Greasy Strand, Charged Rim: Mutations in a Minibinder Against a Release Factor-Like Protein

The target is a peptide chain release factor-like protein from Planctomycetota, and the site in question poses a mixed chemical problem. Its middle is a strand surface of small and greasy side chains, which favors nonpolar cover. Around that lie acidic and basic side chains, which lose their water when a binder settles over them and need partners in return. A binder has to serve both regions at once. All structures and all effects on binding described here come from a prediction model's view of the interface; nothing is measured.

Target sequence: MHPAALDDDSLLEDCDETRTRRGGPGGQHRNKVETAVVLLHRPTGIAAEASERRSQAENRAVAVERLRLRLALEHREPVGEKPTALWRSRVRDGRLAIAIRHRDYPTLIAEAFDQLQAAGFRTASAAAALGVTTSQLIGLFRRSGPAWTAVNNARATAGLRRWA
Starting binder, 74 residues: MDEEKLKKIVEKVIEEAKKRGEENSPFVVLLKQKLKNPEGLEKVILHFAKIPLELVDENSPEYWIAKVIRKELK

A model of the two together, with the target as the first chain:
Amino acid sequence: MHPAALDDDSLLEDCDETRTRRGGPGGQHRNKVETAVVLLHRPTGIAAEASERRSQAENRAVAVERLRLRLALEHREPVGEKPTALWRSRVRDGRLAIAIRHRDYPTLIAEAFDQLQAAGFRTASAAAALGVTTSQLIGLFRRSGPAWTAVNNARATAGLRRWA
Amino acid sequence: MDEEKLKKIVEKVIEEAKKRGEENSPFVVLLKQKLKNPEGLEKVILHFAKIPLELVDENSPEYWIAKVIRKELK
Repeated sequence: MHPAALDDDSLLEDCDETRTRRGGPGGQHRNKVETAVVLLHRPTGIAAEASERRSQAENRAVAVERLRLRLALEHREPVGEKPTALWRSRVRDGRLAIAIRHRDYPTLIAEAFDQLQAAGFRTASAAAALGVTTSQLIGLFRRSGPAWTAVNNARATAGLRRWA
Repeated sequence: MDEEKLKKIVEKVIEEAKKRGEENSPFVVLLKQKLKNPEGLEKVILHFAKIPLELVDENSPEYWIAKVIRKELK
């Protein structure tokens, strides 16, 4: 299972958490600086941080959300013989329905990205394996600037044109 | 890569952080802690070495940390 697909408690069992106080860069003090939270996912070395909220609890929640997306974009896992139950629950008649802010978005990105890698980043092959149209697969990544950048960089590295 | 080399790389990151006034940056604090408890340090170093810099904000501490680590690994 891709680590981006784990629930929060299971994901955090594999993380180291660091909490810090911040006075602001460059010697300036920000009146609203709150305690920063850093999460390090030990198995991958991927980390994320949040510091813009007023409480550690809010920053921790934001850091988890950021870590999950970074894991989805930066860590690849082998694909199974068929799409996951979660993926299949979001597909109807070749259409994928999810909002960018939905908590499952990073999990679906992780699965789609893994399938793209398994297909040599050829869009039609990955879309067929996932049971969606090419337009739906491309649209999933287009909804997030970071996801769009990551997938197009991976395609370019594979010698393919960037999606338009 | 042996643990002593990994720790020397972290020390270079800390030196650069001091020059930039960014010793309290969250990723720098995380790396300082790894000098005491280096479990997982190799994975962290290798991640910074491999992450596409296009995914990293060039104005962030993460960006210059990755560049320092890559220079030390050459």

In the starting model, the binder's helix 2 lies over the strands. Pro26 and Phe27 cover the target's Val38 and Glu49, Leu30 covers Leu40, and Lys34 forms a salt bridge with Asp16. Helix 3 adds Lys43 at the target's Pro43, Val44 on Leu40, and His47 near Gly45, Ile46 and Glu74. Leu55, in a loop, meets Thr149 and Ala150, and Glu62, in helix 4, pairs with Arg70. This design is the first reference. Each mutant below is compared with the current reference, and replaces it only if its predicted binding is better.

1. Do K43Y and L55R together strengthen how the binder holds onto the target?
Result: No, predicted binding gets much weaker, and the reference stays. Lys43 starts with a side-chain hydrogen bond to the backbone of the target's Pro43, while Leu55 rests on Thr149 and Ala150. The model finds no reliable placement for the mutant, so its new contacts can't be read. Tyrosine lacks lysine's charged amine and arginine brings charge to a nonpolar contact; either may contribute, and the pair can't be separated.

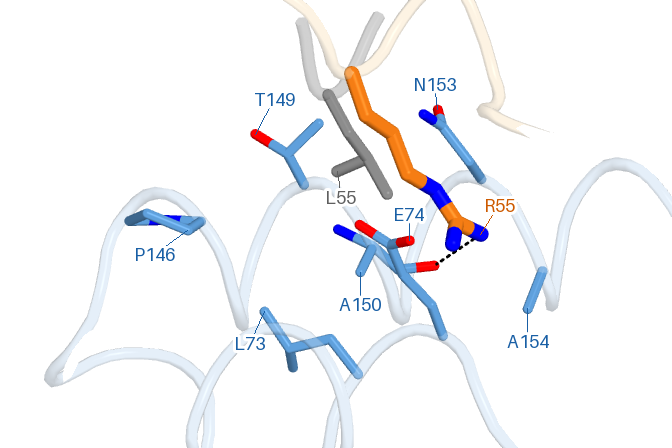
Close-up of L55R, with the old side chain gray, the new one orange and the target's residues, among them Glu74, Thr149 and Ala150, blue. Here and below, any dashes link polar atoms that lie close in one sampled model; the discussion ignores those that don't recur across predictions.

2. When comparing with the reference, does the L30R mutant have improved binding to the target?
Result: No, predicted binding declines sharply, and the mutation is dropped. Leu30 sits mid-helix 2, against the target's Leu40. With arginine there, the model no longer settles on a dependable pose. This mutation is alone, so the loss belongs to it. The likely reason is that a charged side chain is a poor match for a greasy leucine.

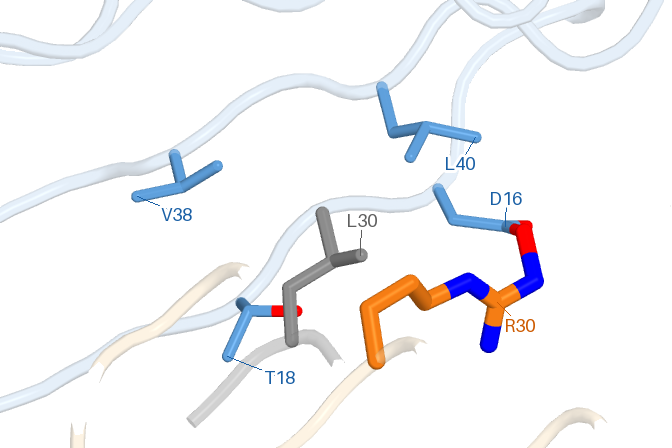
Close-up of L30R, with the target's Asp16, Thr18, Val38 and Leu40.

3. Say whether P26Y plus H47W raises binding.
Result: It doesn't; the model expects binding to be far lower, and the reference is unchanged. Pro26, at the start of helix 2, touches the target's Val38 and Glu49. His47, in helix 3, touches Gly45 and Ile46 and hydrogen-bonds to Glu74. The double mutant has no trustworthy pose, so its contacts explain nothing. Both mutations add bulk, and this mutant alone can't say which one hurts.

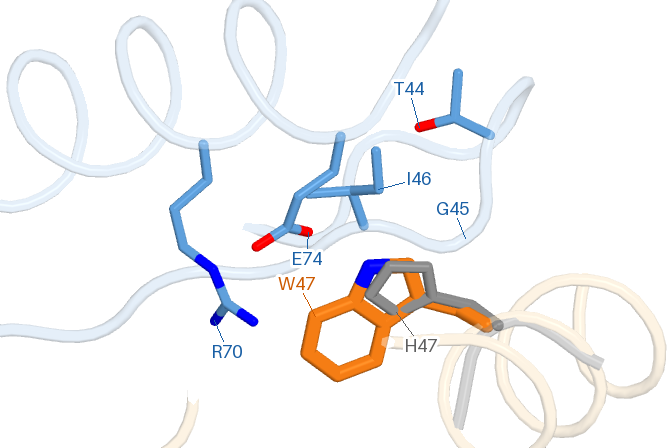
Close-up of H47W, the variant laid onto the earlier design's pose, with the target's Thr44, Gly45, Ile46, Arg70 and Glu74.

4. Do L30Y and K43T together strengthen the binder's hold?
Result: No, predicted binding is much weaker, and neither mutation is kept. Leu30 loses its nonpolar side chain to a larger one with a hydroxyl, and Lys43 becomes a short threonine. Again the model commits to no pose. Threonine is probably too short to replace lysine's reach to the target's Pro43, but the share of each mutation stays unknown.

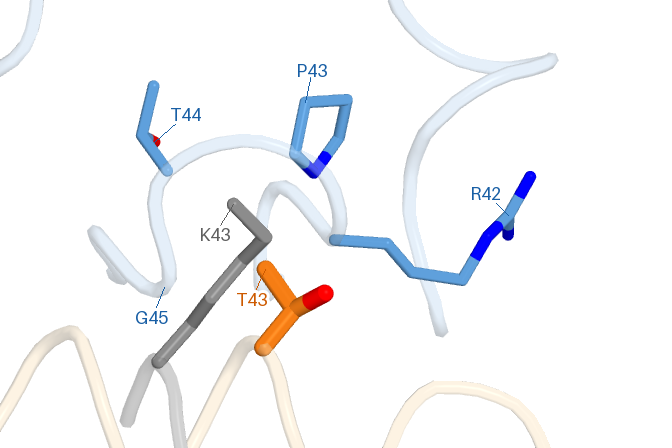
Close-up of K43T, with the target's Arg42, Pro43, Thr44 and Gly45.

5. When comparing with the reference, does H47W on its own improve binding?
Result: Yes, predicted binding improves, and H47W is carried into the new reference. Trp47 keeps the contacts with the target's Gly45 and Ile46 and the hydrogen bond to Glu74, and adds contact with Ala47 and Arg70. Its broad aromatic surface plausibly covers more of the site than histidine does. The result also casts light on mutant 3: tryptophan is acceptable here by itself, so suspicion there shifts to P26Y, or to the combination.

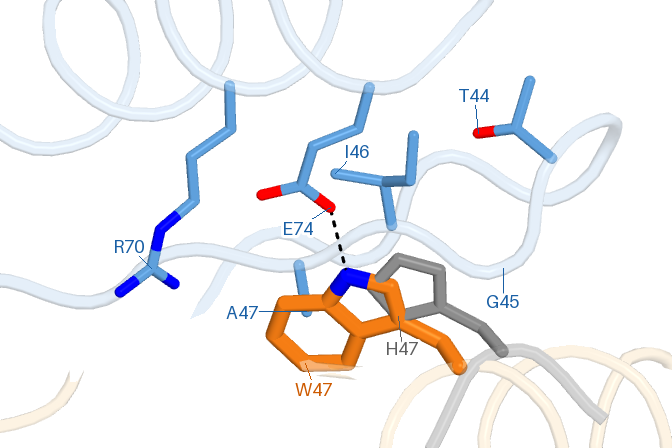
Close-up of H47W, with the target's Thr44, Gly45, Ile46, Ala47, Arg70 and Glu74.

6. Say whether V44L plus I51Q raises binding.
Result: It does, by prediction, and both mutations join the reference. Position 44, in helix 3, faces the target's Leu40 before and after; leucine simply offers a larger nonpolar side chain. Position 51 is in a loop, where isoleucine has no steady target contact and glutamine makes only a faint one with Glu74. The fuller leucine is a reasonable explanation, though the two mutations aren't tested apart.

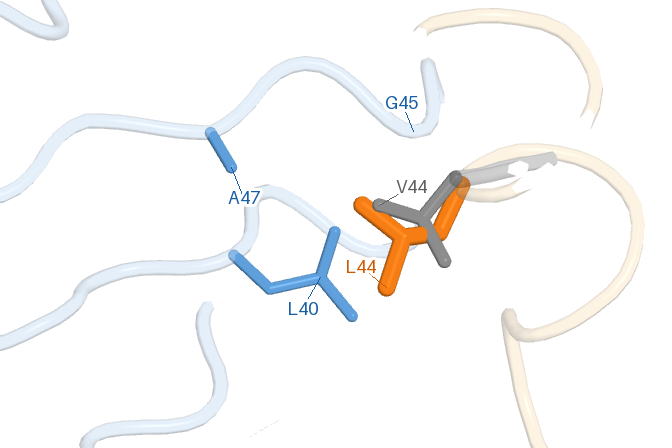
Close-up of V44L, with the target's Leu40, Gly45 and Ala47.

7. Do F27E and L44F together strengthen how the binder holds on?
Result: No, predicted binding is far weaker, and the reference keeps Phe27 and Leu44. Phe27, in helix 2, lies across the target's Val38, Ala47, Ala48 and Glu49. Glutamate gives up that cover and sits close to Glu49, so two negative charges probably repel. Phe44 still meets Leu40 and also reaches Ala47, but whether it helps or harms is hidden by its partner.

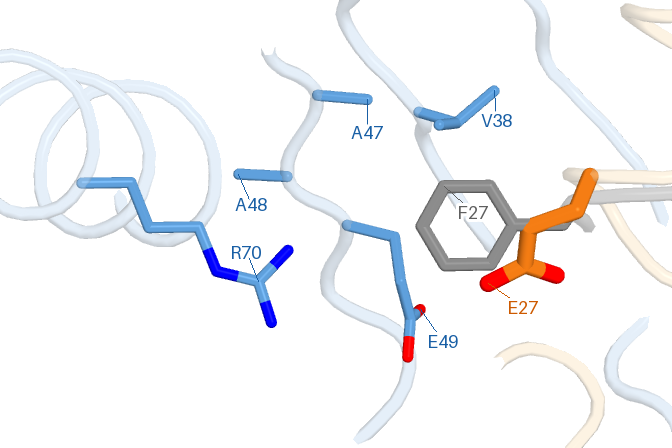
Close-up of F27E, with the target's Val38, Ala47, Ala48, Glu49 and Arg70.

8. When comparing with the reference, does the P26A and L55M mutant have improved binding?
Result: Yes, the model predicts an improvement, and both mutations are kept. Pro26 touches the target's Thr20, Val38 and Glu49; the smaller Ala26 touches Arg19, Ala36 and Val38 instead. Met55 keeps Thr149 and adds Pro146. A few contacts from Phe27, Val29 and Leu30 disappear. The small alanine may let the helix sit closer, but credit can't be divided between the two.

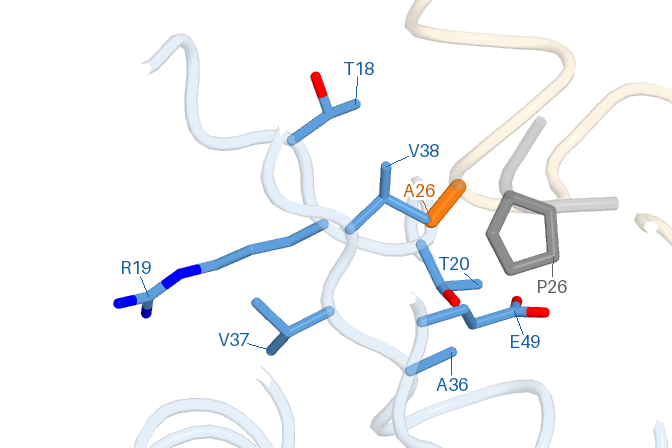
Close-up of P26A, with the target's Thr18, Arg19, Thr20, Ala36, Val37, Val38 and Glu49.

9. Say whether the triple mutant F27Y, Q33K and R70K raises binding.
Result: It does, by prediction, and all three mutations enter the reference. Tyr27 covers the same target residues as Phe27 did: Val38, Ala47 and Glu49. Position 33, in helix 2, has only a light contact with Thr18 either way, and the binder's own residue 70, in helix 4, has no steady target contact before or after. The contacts therefore don't explain the gain. They do show that tyrosine preserves phenylalanine's place on the strand.

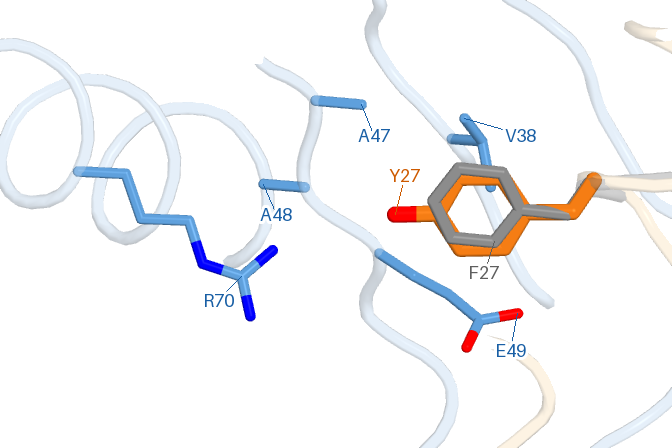
Close-up of F27Y, with the target's Val38, Ala47, Ala48, Glu49 and Arg70.

10. Do S25L, K33F and E39A together strengthen the binder's hold?
Result: No, predicted binding becomes much weaker, and the reference stands. Glu39, in a loop, forms a salt bridge with the target's Arg42; alanine can't, which may be part of the loss. Leu25 has the same slight contact with Thr20 as serine, and Phe33 has no steady one. Nearby, Asn24 also loses its backbone pairing with Arg21. Three mutations at once leave the cause open.

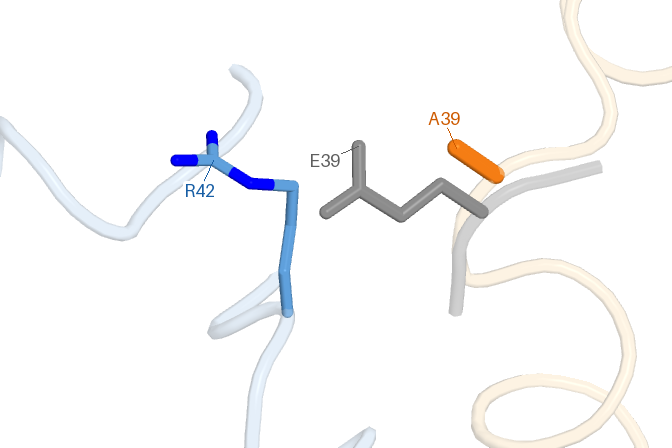
Close-up of E39A, with the target's Arg42.

11. When comparing with the reference, does the K33L and K43D mutant have improved binding?
Result: No, predicted binding declines heavily, and both mutations are discarded. The binder shifts on the target. Lys43 had hydrogen-bonded to the backbone of the target's Pro43 and touched Thr44; Asp43 has no steady contact at all, and neither has Leu33. A short, negative side chain is a poor stand-in for a long, positive one, which likely matters, though K33L can't be excluded.

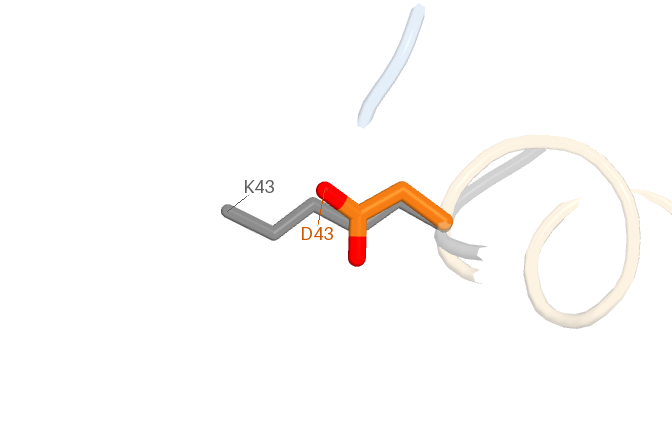
Close-up of K43D, the old binder laid onto the new pose, with no target residue close enough to be drawn.

12. Say whether Y27N plus L44F raises binding.
Result: It doesn't; it lowers predicted binding by a large margin, so the reference is unchanged. Tyr27 spans the target's Val38, Ala47 and Glu49, whereas Asn27 only grazes Val38 and Glu49. Losing an aromatic ring over a greasy strand is the plainest explanation. Phe44 holds Leu40 and gains Ala47, yet that extra contact doesn't rescue the mutant. Asn24 and Ala26 also lose contacts with Arg21 and Arg19.

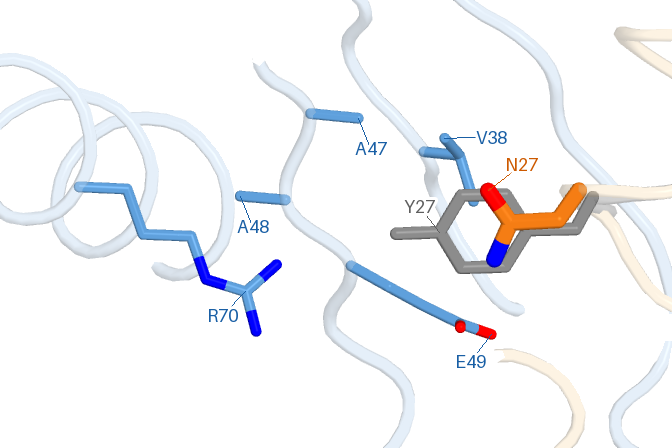
Close-up of Y27N, with the target's Val38, Ala47, Ala48, Glu49 and Arg70.

13. Do E39R and E62G together strengthen how the binder holds the target?
Result: No, predicted binding is much weaker, and both glutamates stay in the reference. Each one forms a salt bridge with a target arginine: Glu39 with Arg42, and Glu62, in helix 4, with Arg70. Arg39 has no steady contact, and Gly62 only brushes Glu49. Removing two opposite-charge pairs fits the loss. Lys43 and Leu44 also lose contacts, so the damage spreads beyond the mutated positions.

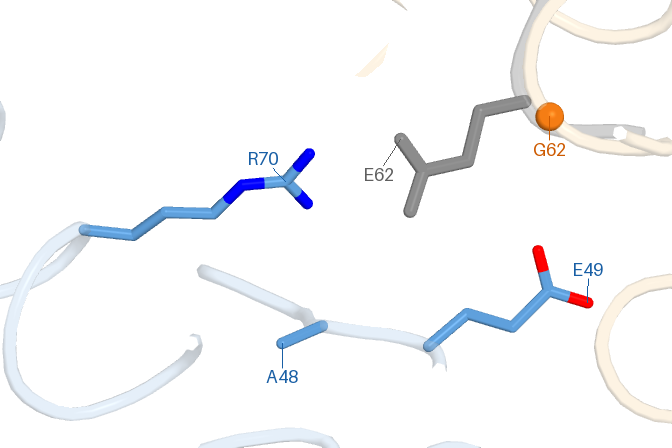
Close-up of E62G, with the target's Ala48, Glu49 and Arg70.

14. When comparing with the reference, does the L30F and K43S mutant have improved binding?
Result: No, the model expects a large decline, and neither mutation is adopted. Phe30 actually touches more of the target than Leu30 does: Asp16 and Val38 as well as Thr18 and Leu40. Ser43, however, loses the hydrogen bond to Pro43's backbone and has only slight contact with Arg42 and Gly45. Serine is probably too short for lysine's job, but a cost from the bulkier Phe30 is also possible.

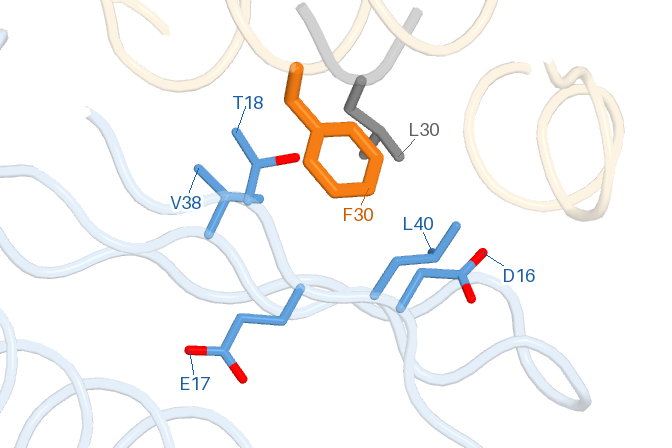
Close-up of L30F, with the target's Asp16, Glu17, Thr18, Val38 and Leu40.

15. Say whether W47F plus P61A raises binding.
Result: It doesn't; it lowers predicted binding, though less drastically than many mutants above, and the reference keeps Trp47. Phe47 still covers the target's Gly45, Ile46, Ala47 and Arg70 but loses the hydrogen bond to Glu74, which phenylalanine's side chain can't make. That is a likely contributor. Pro61, in helix 4, has only a trace of contact with Glu49, and alanine has none. The salt bridges of Lys34 and Glu39 also vanish.

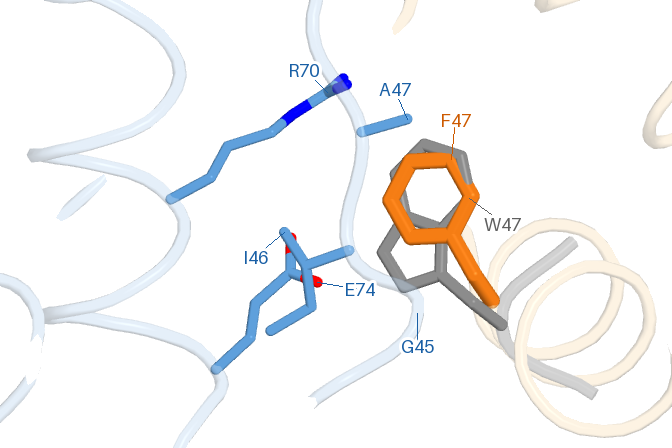
Close-up of W47F, with the target's Gly45, Ile46, Ala47, Arg70 and Glu74.

16. Do V29A and L44Y together strengthen the binder's hold?
Result: No, predicted binding is far weaker, and the reference remains as it was. Val29, in helix 2, touches the target's Thr18 and Arg21; Ala29 keeps only a hint of Thr18, as expected of a smaller side chain. Tyr44 stays on Leu40 and gains Ala47, while Tyr27 loses Ala47. The mutant can't show whether the smaller residue or the bulkier one does more harm.

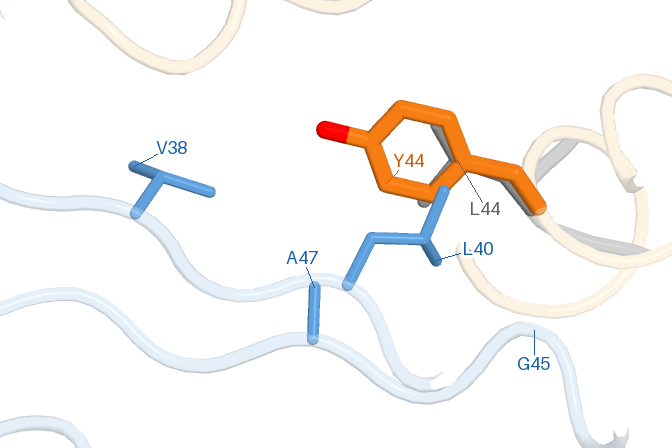
Close-up of L44Y, with the target's Val38, Leu40, Gly45 and Ala47.

17. When comparing with the reference, does the K34Y and W47R mutant have improved binding?
Result: No, predicted binding drops severely, and both mutations are rejected. Tyr34 replaces lysine's salt bridge to the target's Asp16 with a hydrogen bond and also meets Leu40. Arg47 forms a salt bridge with Glu74 but lies close to Arg70, a like charge, and gives up tryptophan's contact with Ala47. That repulsion may contribute. The whole pose shifts, however, so no single contact explains the result.

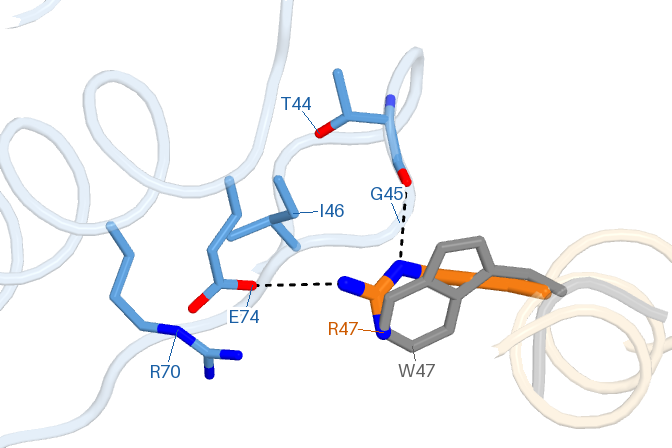
Close-up of W47R, the old binder laid onto the new pose, with the target's Thr44, Gly45, Ile46, Arg70 and Glu74.

18. Say whether K34L raises binding.
Result: It doesn't; predicted binding is flat, and the reference keeps Lys34. Leu34 gives up the salt bridge with the target's Asp16 for a slight contact with Leu40. The salt bridge between Glu39 and Arg42 disappears too, while Met55 regains Pro146. Since this mutation is alone, the lysine's charge appears to be worth little on balance, perhaps because a surface salt bridge must first pay for lost water.

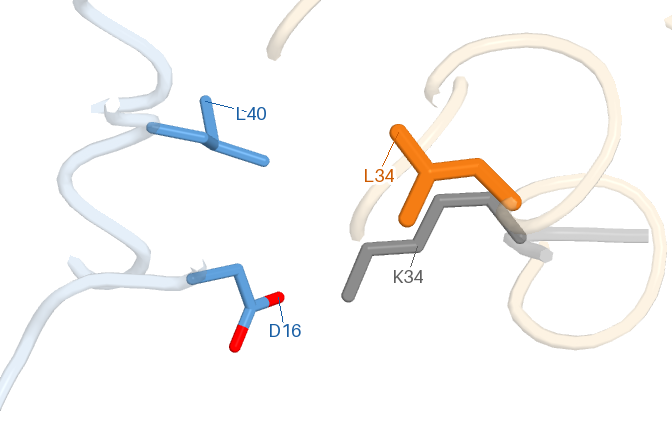
Close-up of K34L, with the target's Asp16 and Leu40.

19. Do N24G and M55N together strengthen how the binder holds onto the target?
Result: No, predicted binding stays roughly where it was, and the reference is retained. Asn24, in the loop before helix 2, pairs backbone to backbone with the target's Arg21; Gly24 loses this and has only a light contact with Thr20. Asn55 loses Met55's contact with Thr149. Two contacts go with little net effect, which suggests that these loop positions carry a small share, unless one change offsets the other.

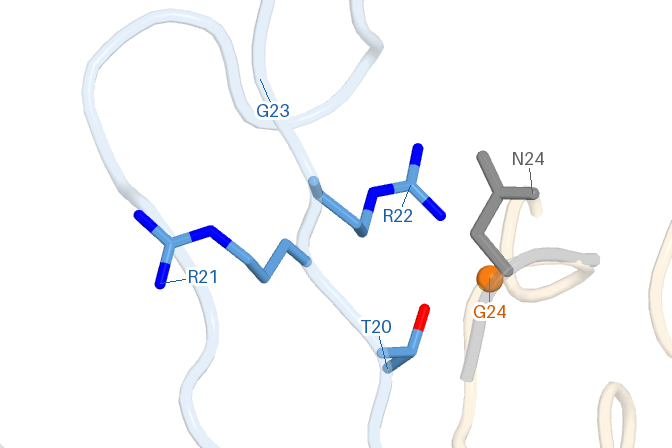
Close-up of N24G, with the target's Thr20, Arg21, Arg22 and Gly23.

The best design is therefore the reference formed at mutant 9. It carries H47W, V44L, I51Q, P26A, L55M, F27Y, Q33K and R70K, and its predicted binding is far better than that of the starting design.

Final binder: MDEEKLKKIVEKVIEEAKKRGEENSAYVVLLKKKLKNPEGLEKLILWFAKQPLEMVDENSPEYWIAKVIKKELK

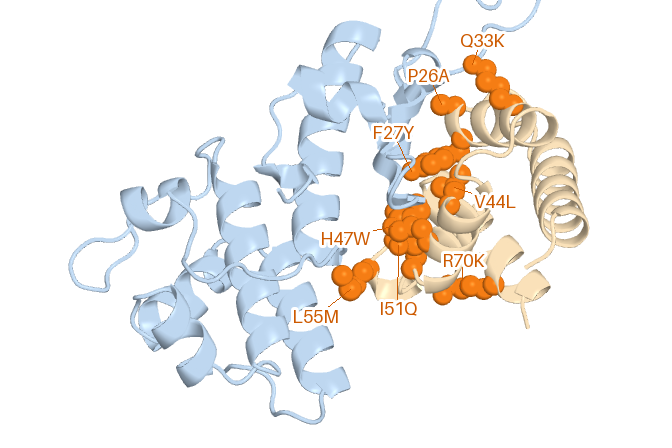
The whole final complex, target pale blue and binder pale orange, with the side chains that differ from the start as orange spheres.

What this target wants from a binder, as far as the predictions go, is a greasy and aromatic center with well-placed charge at the rim. Over the strand, position 27 favors an aromatic ring: phenylalanine and tyrosine both serve, while mutants with glutamate or asparagine fare badly. Position 30 favors leucine. Arginine fails there by itself; tyrosine and phenylalanine fail only alongside changes at Lys43, so their own effect is uncertain. Position 44 favors a medium-sized nonpolar side chain, with leucine in the best design. Its aromatic replacements gain contact yet always appear in much weaker mutants, never alone.

Position 47 favors tryptophan, the clearest single gain, which combines broad cover with a hydrogen bond to the target's Glu74. Position 26 seems to want something small: alanine arrives with an improvement, and tyrosine is the likelier culprit in its failed pair.

At the rim, lysine at 43 looks valuable for its reach to the backbone of the target's Pro43. Tyrosine, threonine, aspartate and serine all accompany large losses, though always with a second mutation. Glutamates at 39 and 62 suit the target's Arg42 and Arg70, but their separate worth is untested, and the Glu39 bridge can vanish without a clear penalty. Lys34 can become leucine at no evident cost, and the loop positions 24 and 55 look forgiving in the one mutant that changes both to glycine and asparagine.

The predictions favor avoiding charge over the greasy strand, avoiding like charges beside the target's Glu49 or Arg70, and not judging a mutation by its number of contacts alone.